The binder, a nanobody, covers a mostly helical surface where leucines and a tyrosine lie among charged side chains. This surface belongs to a ribosomal protein L7/L12 C-terminal domain-containing protein from Sphingorhabdus.

Target sequence: MTGDGEFDWLSFALGLFAGVVLSWILNRRRKLQIEPVQPIEPRELHGDLKALVLLYRADGRKIEAIKLVREQLDCDLRTAKYLVEHVR

Starting nanobody: QVQLVESGGGLVQAGGSLRLSCAASGFTGSIYTMNWFRRAPGKEREFVAAIFVGSGRTFYTDSVQGRFTISRDHAKNTVSLQMNSLRPEDTAVYYCAATAPRGRGLSLYWGQGTRVTVSA

Predicted starting complex, target first:
Amino acid sequence: MTGDGEFDWLSFALGLFAGVVLSWILNRRRKLQIEPVQPIEPRELHGDLKALVLLYRADGRKIEAIKLVREQLDCDLRTAKYLVEHVR
Amino acid sequence: QVQLVESGGGLVQAGGSLRLSCAASGFTGSIYTMNWFRRAPGKEREFVAAIFVGSGRTFYTDSVQGRFTISRDHAKNTVSLQMNSLRPEDTAVYYCAATAPRGRGLSLYWGQGTRVTVSA
């Protein structure tokens, strides 16, 4: 029953590959379902974040507003800077 | 770990006063701003007041200007909102919020809210 190494190897490798691929697919689907869809309007700040950005700009704290936007929206620096500079 | 706890909400008649408090704990870095927001029934949450911890500068939304005062007790890491001349339209759940450094960024933290009801 300890079979031919060639036979056992092939079945073992195919099983591992299928398991890894399935695990990867399921993990990707789970990640996509868990991560929120990006806001449909990424060009404009809304709600609580808009209010804070306006406050920070009024206090001369543009850099801090950009850091806040980057963290809250998980976006790159260029996008965060654009949003802060064009709030309204 | 990080925690903001509001207190002082309740029921009050129009023209009355309430003082809300928010105790901040678990912050490893300096808090940048302490803020109050509110959500009235059926409405979106809105900004009420803020204090910049470093400068002490304060900001208020127009509808509460002159009636509400935000203040900070630096020794206790506590922010308060003194609400005077209360009106029925001030009825809302009031949320404490803080911004503080997290890694290379600035994160926003929220409390659970305290309910304020102003009866006519």
């Amino acid at each position: 029953m300890t079979g031919d190494g060639e036979f056992d190897w092939l079945s073992f490798a195919l099983g591992l590959f299928a398991g890894v691929v399935l695990s990867w697919i399921l993990n990707r689907r789970r990640k996509l379902q868990i991560e929120p869809v990006q806001p449909i309007e990424p060009r404009e700040l809304h709600g609580d974040l808009k209010a804070l950005v306006l406050l920070y700009r009024a206090d001369g704290r543009k850099i801090e507003a950009i850091k806040l936007v980057r963290e809250q929206l998980d976006c790159d620096l260029r996008t965060a800077k654009y949003l802060v500079e064009h709030v309204r | 770990q990080v925690q903001l706890v509001e207190s002082g909400g309740g029921l009050v008649q129009a023209g009355g006063s309430l003082r809300l408090s928010c105790a901040a704990s678990g912050f490893t870095g300096s808090i940048y701003t302490m803020n109050w927001f509110r959500r009235a029934p059926g409405k979106e949450r809105e900004f009420v007041a803020a204090i910049f911890v470093g400068s002490g500068r304060t900001f208020y939304t127009d509808s509460v200007q002159g009636r509400f005062t935000i203040s900070r007790d630096h020794a206790k890491n506590t922010v308060s909102l003194q609400m005077n001349s209360l009106r029925p339209e001030d009825t809302a759940v009031y949320y404490c919020a803080a911004t503080a450094p997290r890694g290379r960024g600035l994160s926003l933290y929220w409390g659970q809210g305290t309910r304020v009801t102003v009866s006519a």

Numbering runs sequentially along each chain, not by an antibody scheme. At the start, the nanobody's framework meets target D48, A51, L52 and L55. Its CDR1 and CDR2 loops gather around target Y56 and D59, and CDR3 reaches across to target K67, L68 and E71.

All structures and outcomes here are computed, not measured. Each design is built from the best so far, called the parent.

## Design 1: positions 52, 57 and 59

CDR2 takes F to H at position 52, R to M at 57 and F to H at 59. Compared with the parent, this design ranks far lower for predicted binding.

The parent's phenylalanines rest against target L55 and its neighbours, while binder R57 pairs with target D59. The variant cannot be placed reliably on the target. Losing both hydrophobic rings and a salt bridge could explain this, but their effects cannot be separated.

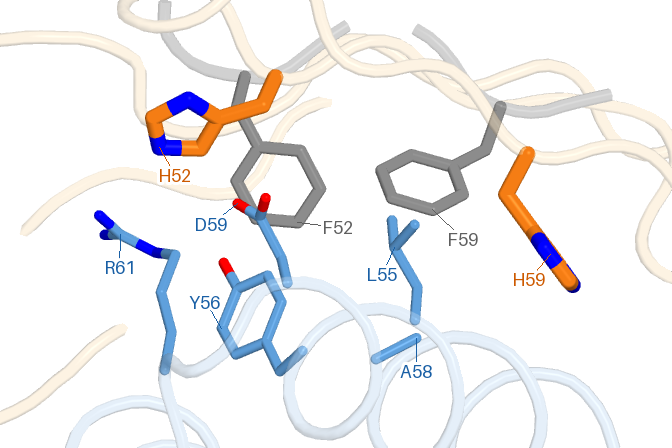
F to H at 52 and 59, with old side chains gray, new ones orange, and target L55, Y56 and D59 among the residues in blue. Only one of the repeated predictions is pictured each time, with dashes for its possible hydrogen bonds; the discussion ignores those that don't recur across predictions.

## Design 2: position 104

R to D at position 104, in CDR3, is predicted to be neutral for binding. The arginine only grazes target K67, whereas the aspartate forms a salt bridge with target R70. Exposed charge pairs often gain little over contact with water, which may apply here. The parent stays.

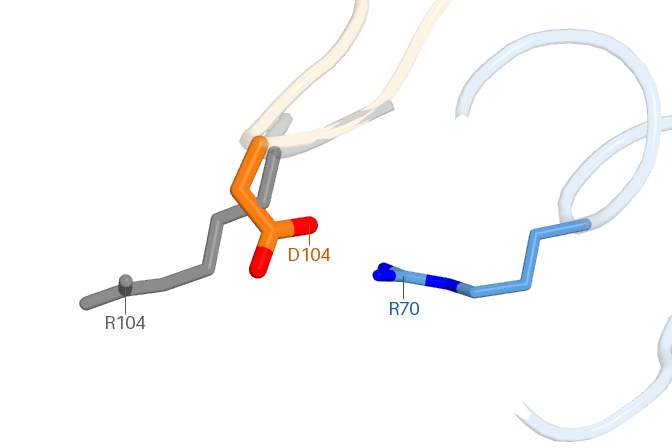
R to D at 104, beside target R70.

## Design 3: position 105

With G to L at position 105, the modelled binder grips the target better. Glycine hardly reaches target K67, but leucine lies against target R70 and E71. Charged side chains have hydrocarbon stems, and covering these probably helps. This design becomes the parent.

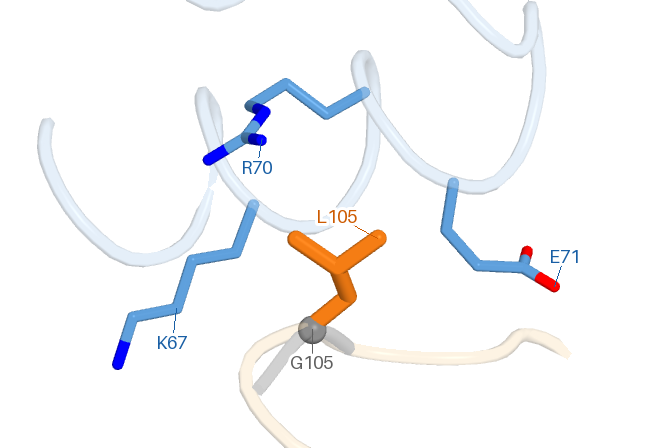
G to L at 105, near target K67, R70 and E71.

## Design 4: positions 54, 106 and 107

Next come G to A at position 54, L to I at 106 and S to A at 107. The computed verdict is neutral, so the parent stays.

Position 54 makes no lasting contact. Isoleucine keeps target E64, K67 and L68 but loses Y56, and A107 gives up a hydrogen bond to target E71. Elsewhere, binder Y32 loses its packing while binder R102 pairs with target E71, so gains and losses may cancel.

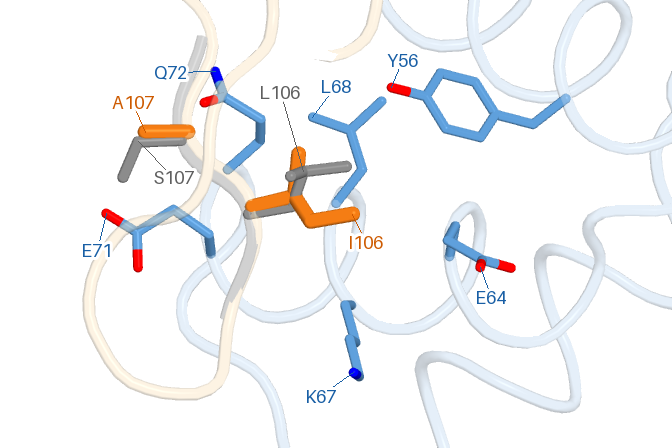
L to I at 106 and S to A at 107, near target Y56, L68 and E71.

## Design 5: position 105

L to R at position 105 is expected to weaken binding greatly. Arginine still lies against target E71 and adds a salt bridge to it, but loses the packing on target R70. A positive charge may sit poorly beside target K67 and R70, so a new salt bridge need not mean progress. Leucine stays.

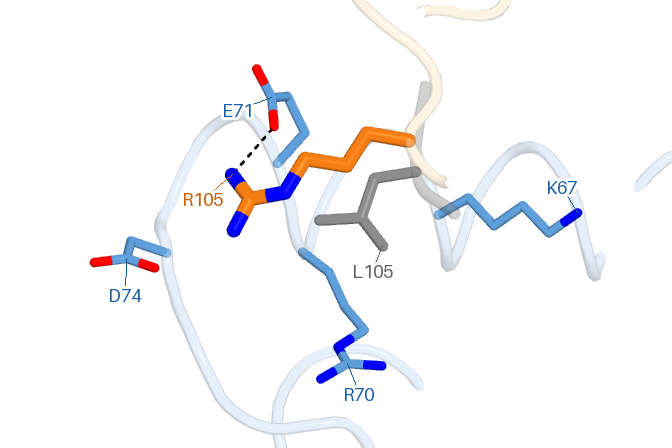
L to R at 105, near target K67, R70 and E71.

## Design 6: positions 105, 106 and 108

This design combines L to K at position 105 with L to M at both 106 and 108. It ranks far below the parent for predicted binding.

Like arginine, lysine trades packing on target R70 for a salt bridge to E71. Binder M106 loses target Y56, and M108 loses target Q72. The charge at 105 is a plausible cause, though the flexible methionines may contribute.

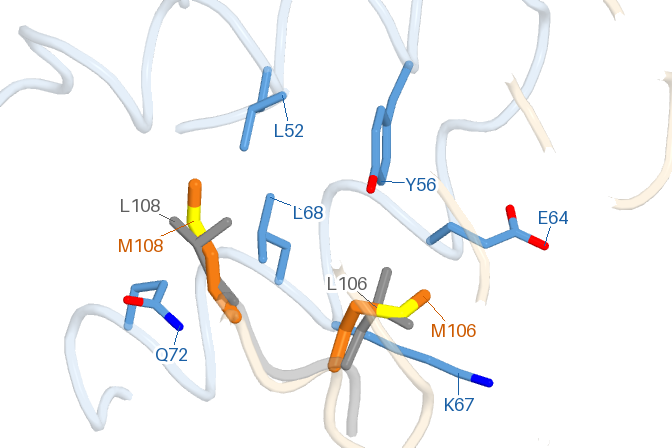
L to M at 106 and 108, near target L52, Y56, L68 and Q72.

## Design 7: position 54

On its own, G to A at position 54 is neutral for predicted binding. Neither residue holds a contact with the target, so the added methyl group has little to offer. Binder R102 pairs with target E71, without evident benefit, and glycine stays.

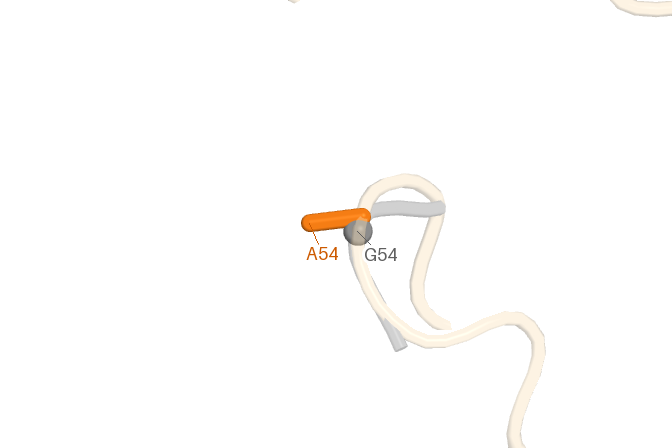
G to A at 54, with no target residue close enough to draw.

## Design 8: positions 32, 33 and 57

With Y to E at position 32, T to S at 33 and R to N at 57, the binder is predicted to hold the target more tightly.

In CDR1, E32 replaces tyrosine's packing on target Y56, R61 and E64 with a hydrogen bond to Y56, despite the nearby negative charge of E64. Binder S33 loses threonine's hydrogen bond and packing with that same tyrosine. In CDR2, N57 exchanges a salt bridge to target D59 for a hydrogen bond, binder S55 also bonds to D59, and binder F52 reaches target R61. The loops may fit better overall, though no single replacement can be credited. All three carry forward.

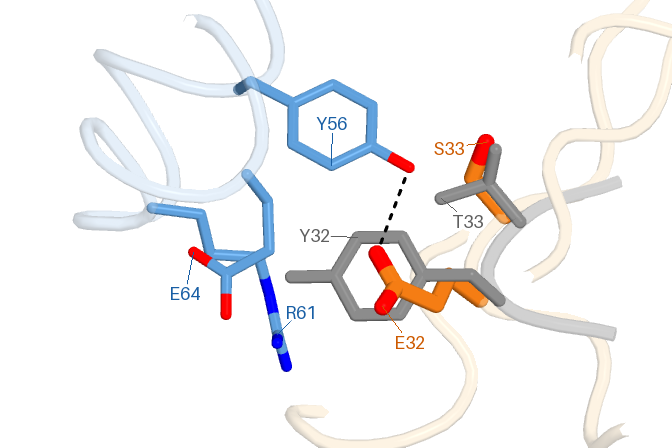
Y to E at 32 and T to S at 33, near target Y56, R61 and E64.

## Design 9: position 52

The replacement is F to Y at position 52, and the computed verdict is a large loss. Phenylalanine nestles among target L55, Y56, D59 and R61, while the tyrosine variant has no dependable bound arrangement. The site may lack room for the extra hydroxyl.

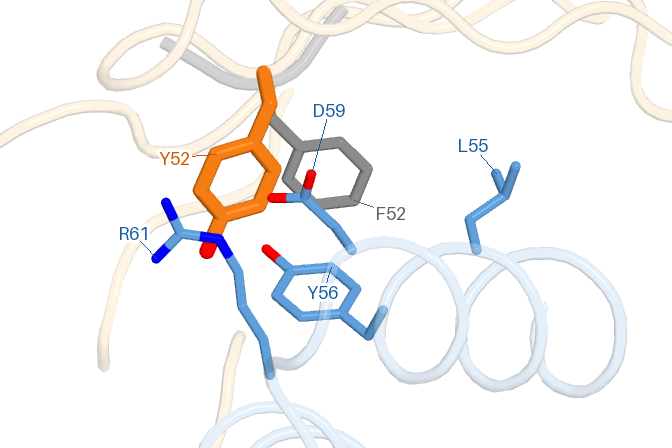
F to Y at 52, laid onto the parent's pose beside target L55, Y56, D59 and R61.

## Design 10: positions 32, 52 and 104

Together, E to Y at position 32, F to Y at 52 and R to E at 104 are expected to weaken binding sharply.

Binder Y52 hydrogen-bonds to the backbone of target L55, Y32 bonds to target D59 and R61, and E104 finds no steady partner. The nanobody shifts, and its F37 and R45 lose their hold on target D48. Accommodating the hydroxyl at 52 may cost contacts elsewhere, consistent with design 9.

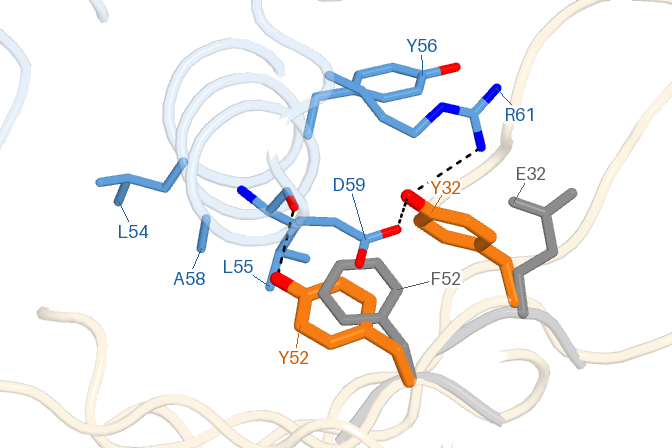
F to Y at 52 and E to Y at 32, with the parent laid onto the new pose near target L55, D59 and R61.

## Design 11: positions 59, 104 and 108

This design makes F to L at position 59, R to H at 104 and L to M at 108. Against the parent, its predicted binding ranks far lower.

Binder L59 keeps target L55 but loses A58 and D59, and M108 again loses target Q72. Position 104 remains peripheral. Reduced packing at 59, 108 or both is the likely cost.

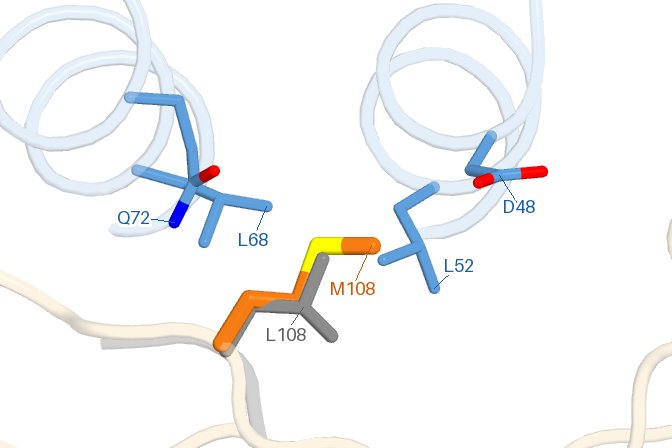
L to M at 108, near target L52, L68 and Q72.

## Design 12: positions 104, 106 and 107

Combining R to D at position 104, L to I at 106 and S to A at 107 is favorable for predicted binding.

The contacts do not explain why. Position 104 still only brushes target K67, I106 loses target Y56, and A107 loses the hydrogen bond to target E71. Each replacement appeared earlier in a neutral design, suggesting that its value depends on the surrounding sequence. This design becomes the parent.

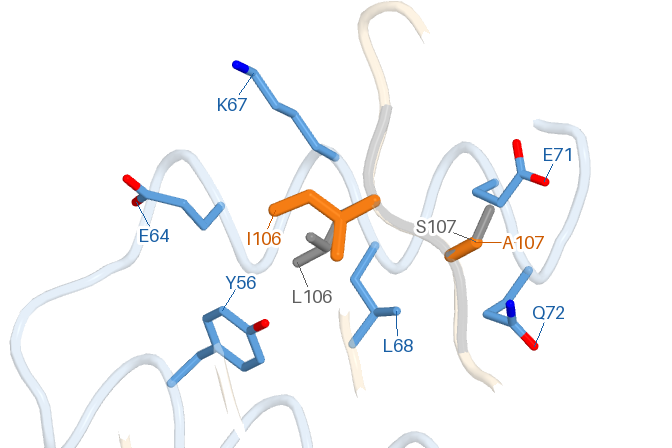
L to I at 106 and S to A at 107, beside target E64, K67, L68 and E71.

## Design 13: position 108

With L to I at position 108, the modelled grip is about the same. Both isomers contact target L52 and Q72, and isoleucine adds target L68. Either branched side chain seems to serve, and leucine stays.

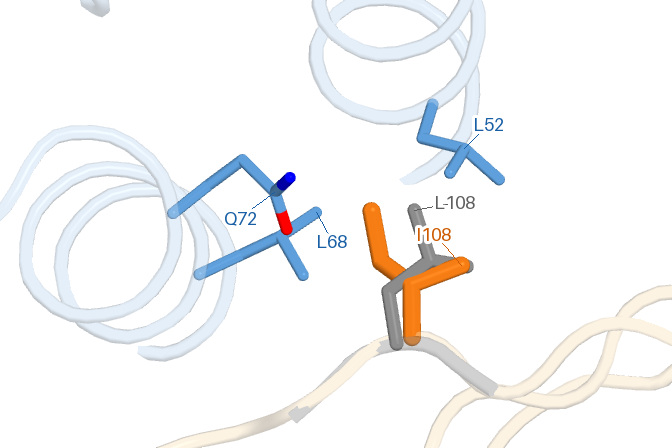
L to I at 108, near target L52, L68 and Q72.

## Design 14: positions 32, 54 and 59

The replacements are E to F at position 32, G to Q at 54 and F to S at 59. The prediction is a large loss.

Binder F32 cannot make glutamate's hydrogen bond to target Y56, and position 54 still just skims target R61. Serine gives up nearly all the ring's contact with target L55, A58 and D59. As in design 11, losing that ring may matter.

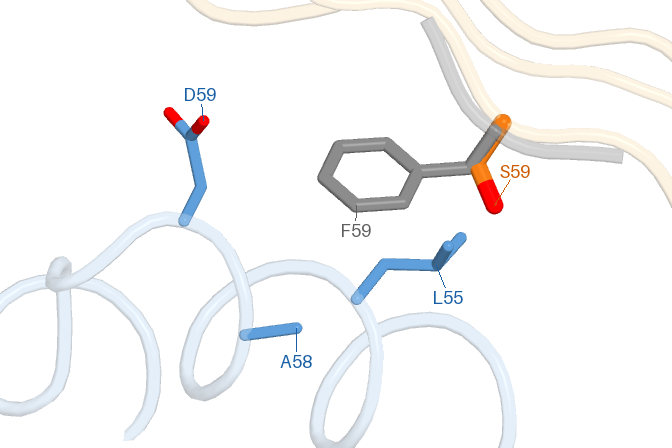
F to S at 59, near target L55, A58 and D59.

## Design 15: position 59

F to Y at position 59 is expected to leave binding about as it is. Tyrosine preserves the packing on target L55, A58 and D59 and adds a hydrogen bond to D59. The ring appears to matter more than the hydroxyl. Phenylalanine stays.

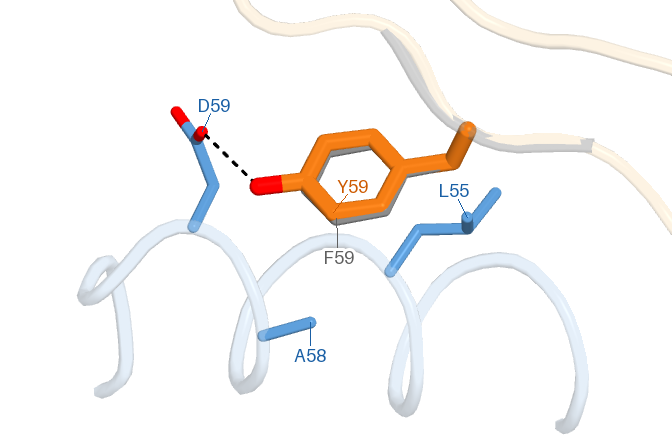
F to Y at 59, near target L55, A58 and D59.

## Design 16: positions 50, 104 and 106

This design carries A to L at position 50, D to F at 104 and I to H at 106. It ranks below the parent for predicted binding.

All three positions keep their target partners, so the contacts offer no clear reason. Leucine may crowd target L55, or polar histidine may suit target L68 less well.

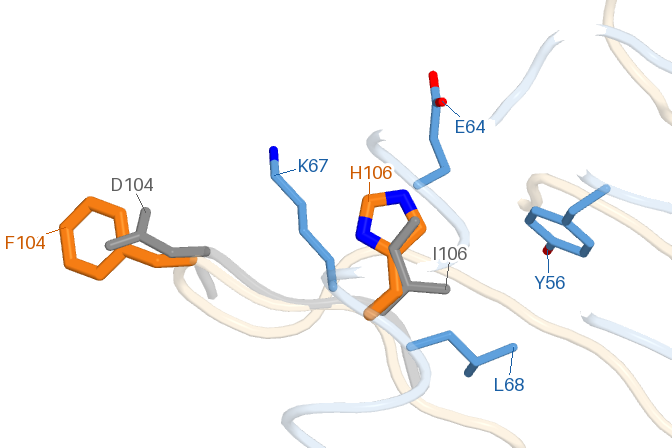
I to H at 106 and D to F at 104, near target E64, K67 and L68.

## What this target wants

Design 12 is the best overall, ranking far above the start for predicted binding, with a confidently modelled interface. It carries E32, S33, N57, D104, L105, I106 and A107.

Final sequence: QVQLVESGGGLVQAGGSLRLSCAASGFTGSIESMNWFRRAPGKEREFVAAIFVGSGNTFYTDSVQGRFTISRDHAKNTVSLQMNSLRPEDTAVYYCAATAPRGDLIALYWGQGTRVTVSA

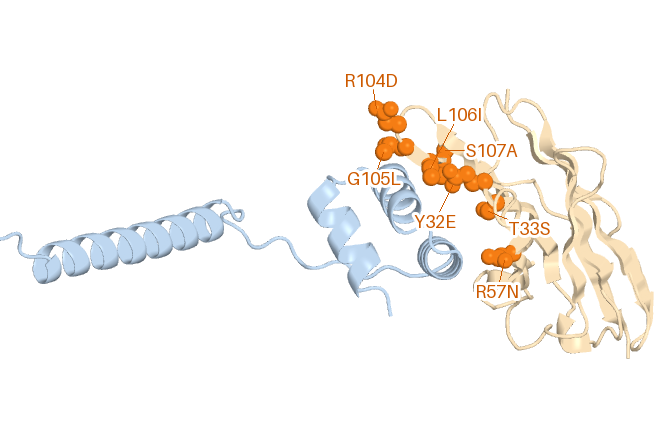
The final complex, with the target pale blue, the binder pale orange and side chains that differ from the start as orange spheres.

The predictions favor aromatic rings over target L55: phenylalanine at binder position 52, and phenylalanine or tyrosine at 59. In CDR3 they favor branched hydrophobic side chains, with leucine at 105 across target K67, R70 and E71, and leucine or isoleucine at 106 and 108.

Around this packing, binder E32 and T99 hydrogen-bond to target Y56, and binder S55 and N57 to target D59. Framework F37, R45, F47 and W110 cover the target from D48 to L55, though no replacement tests them.

The predictions argue against tyrosine at binder position 52, a positive charge at 105 and, less directly, losing the ring at 59 or placing methionine at 108. They give little reason to add a salt bridge or hydrogen bond at the expense of existing packing.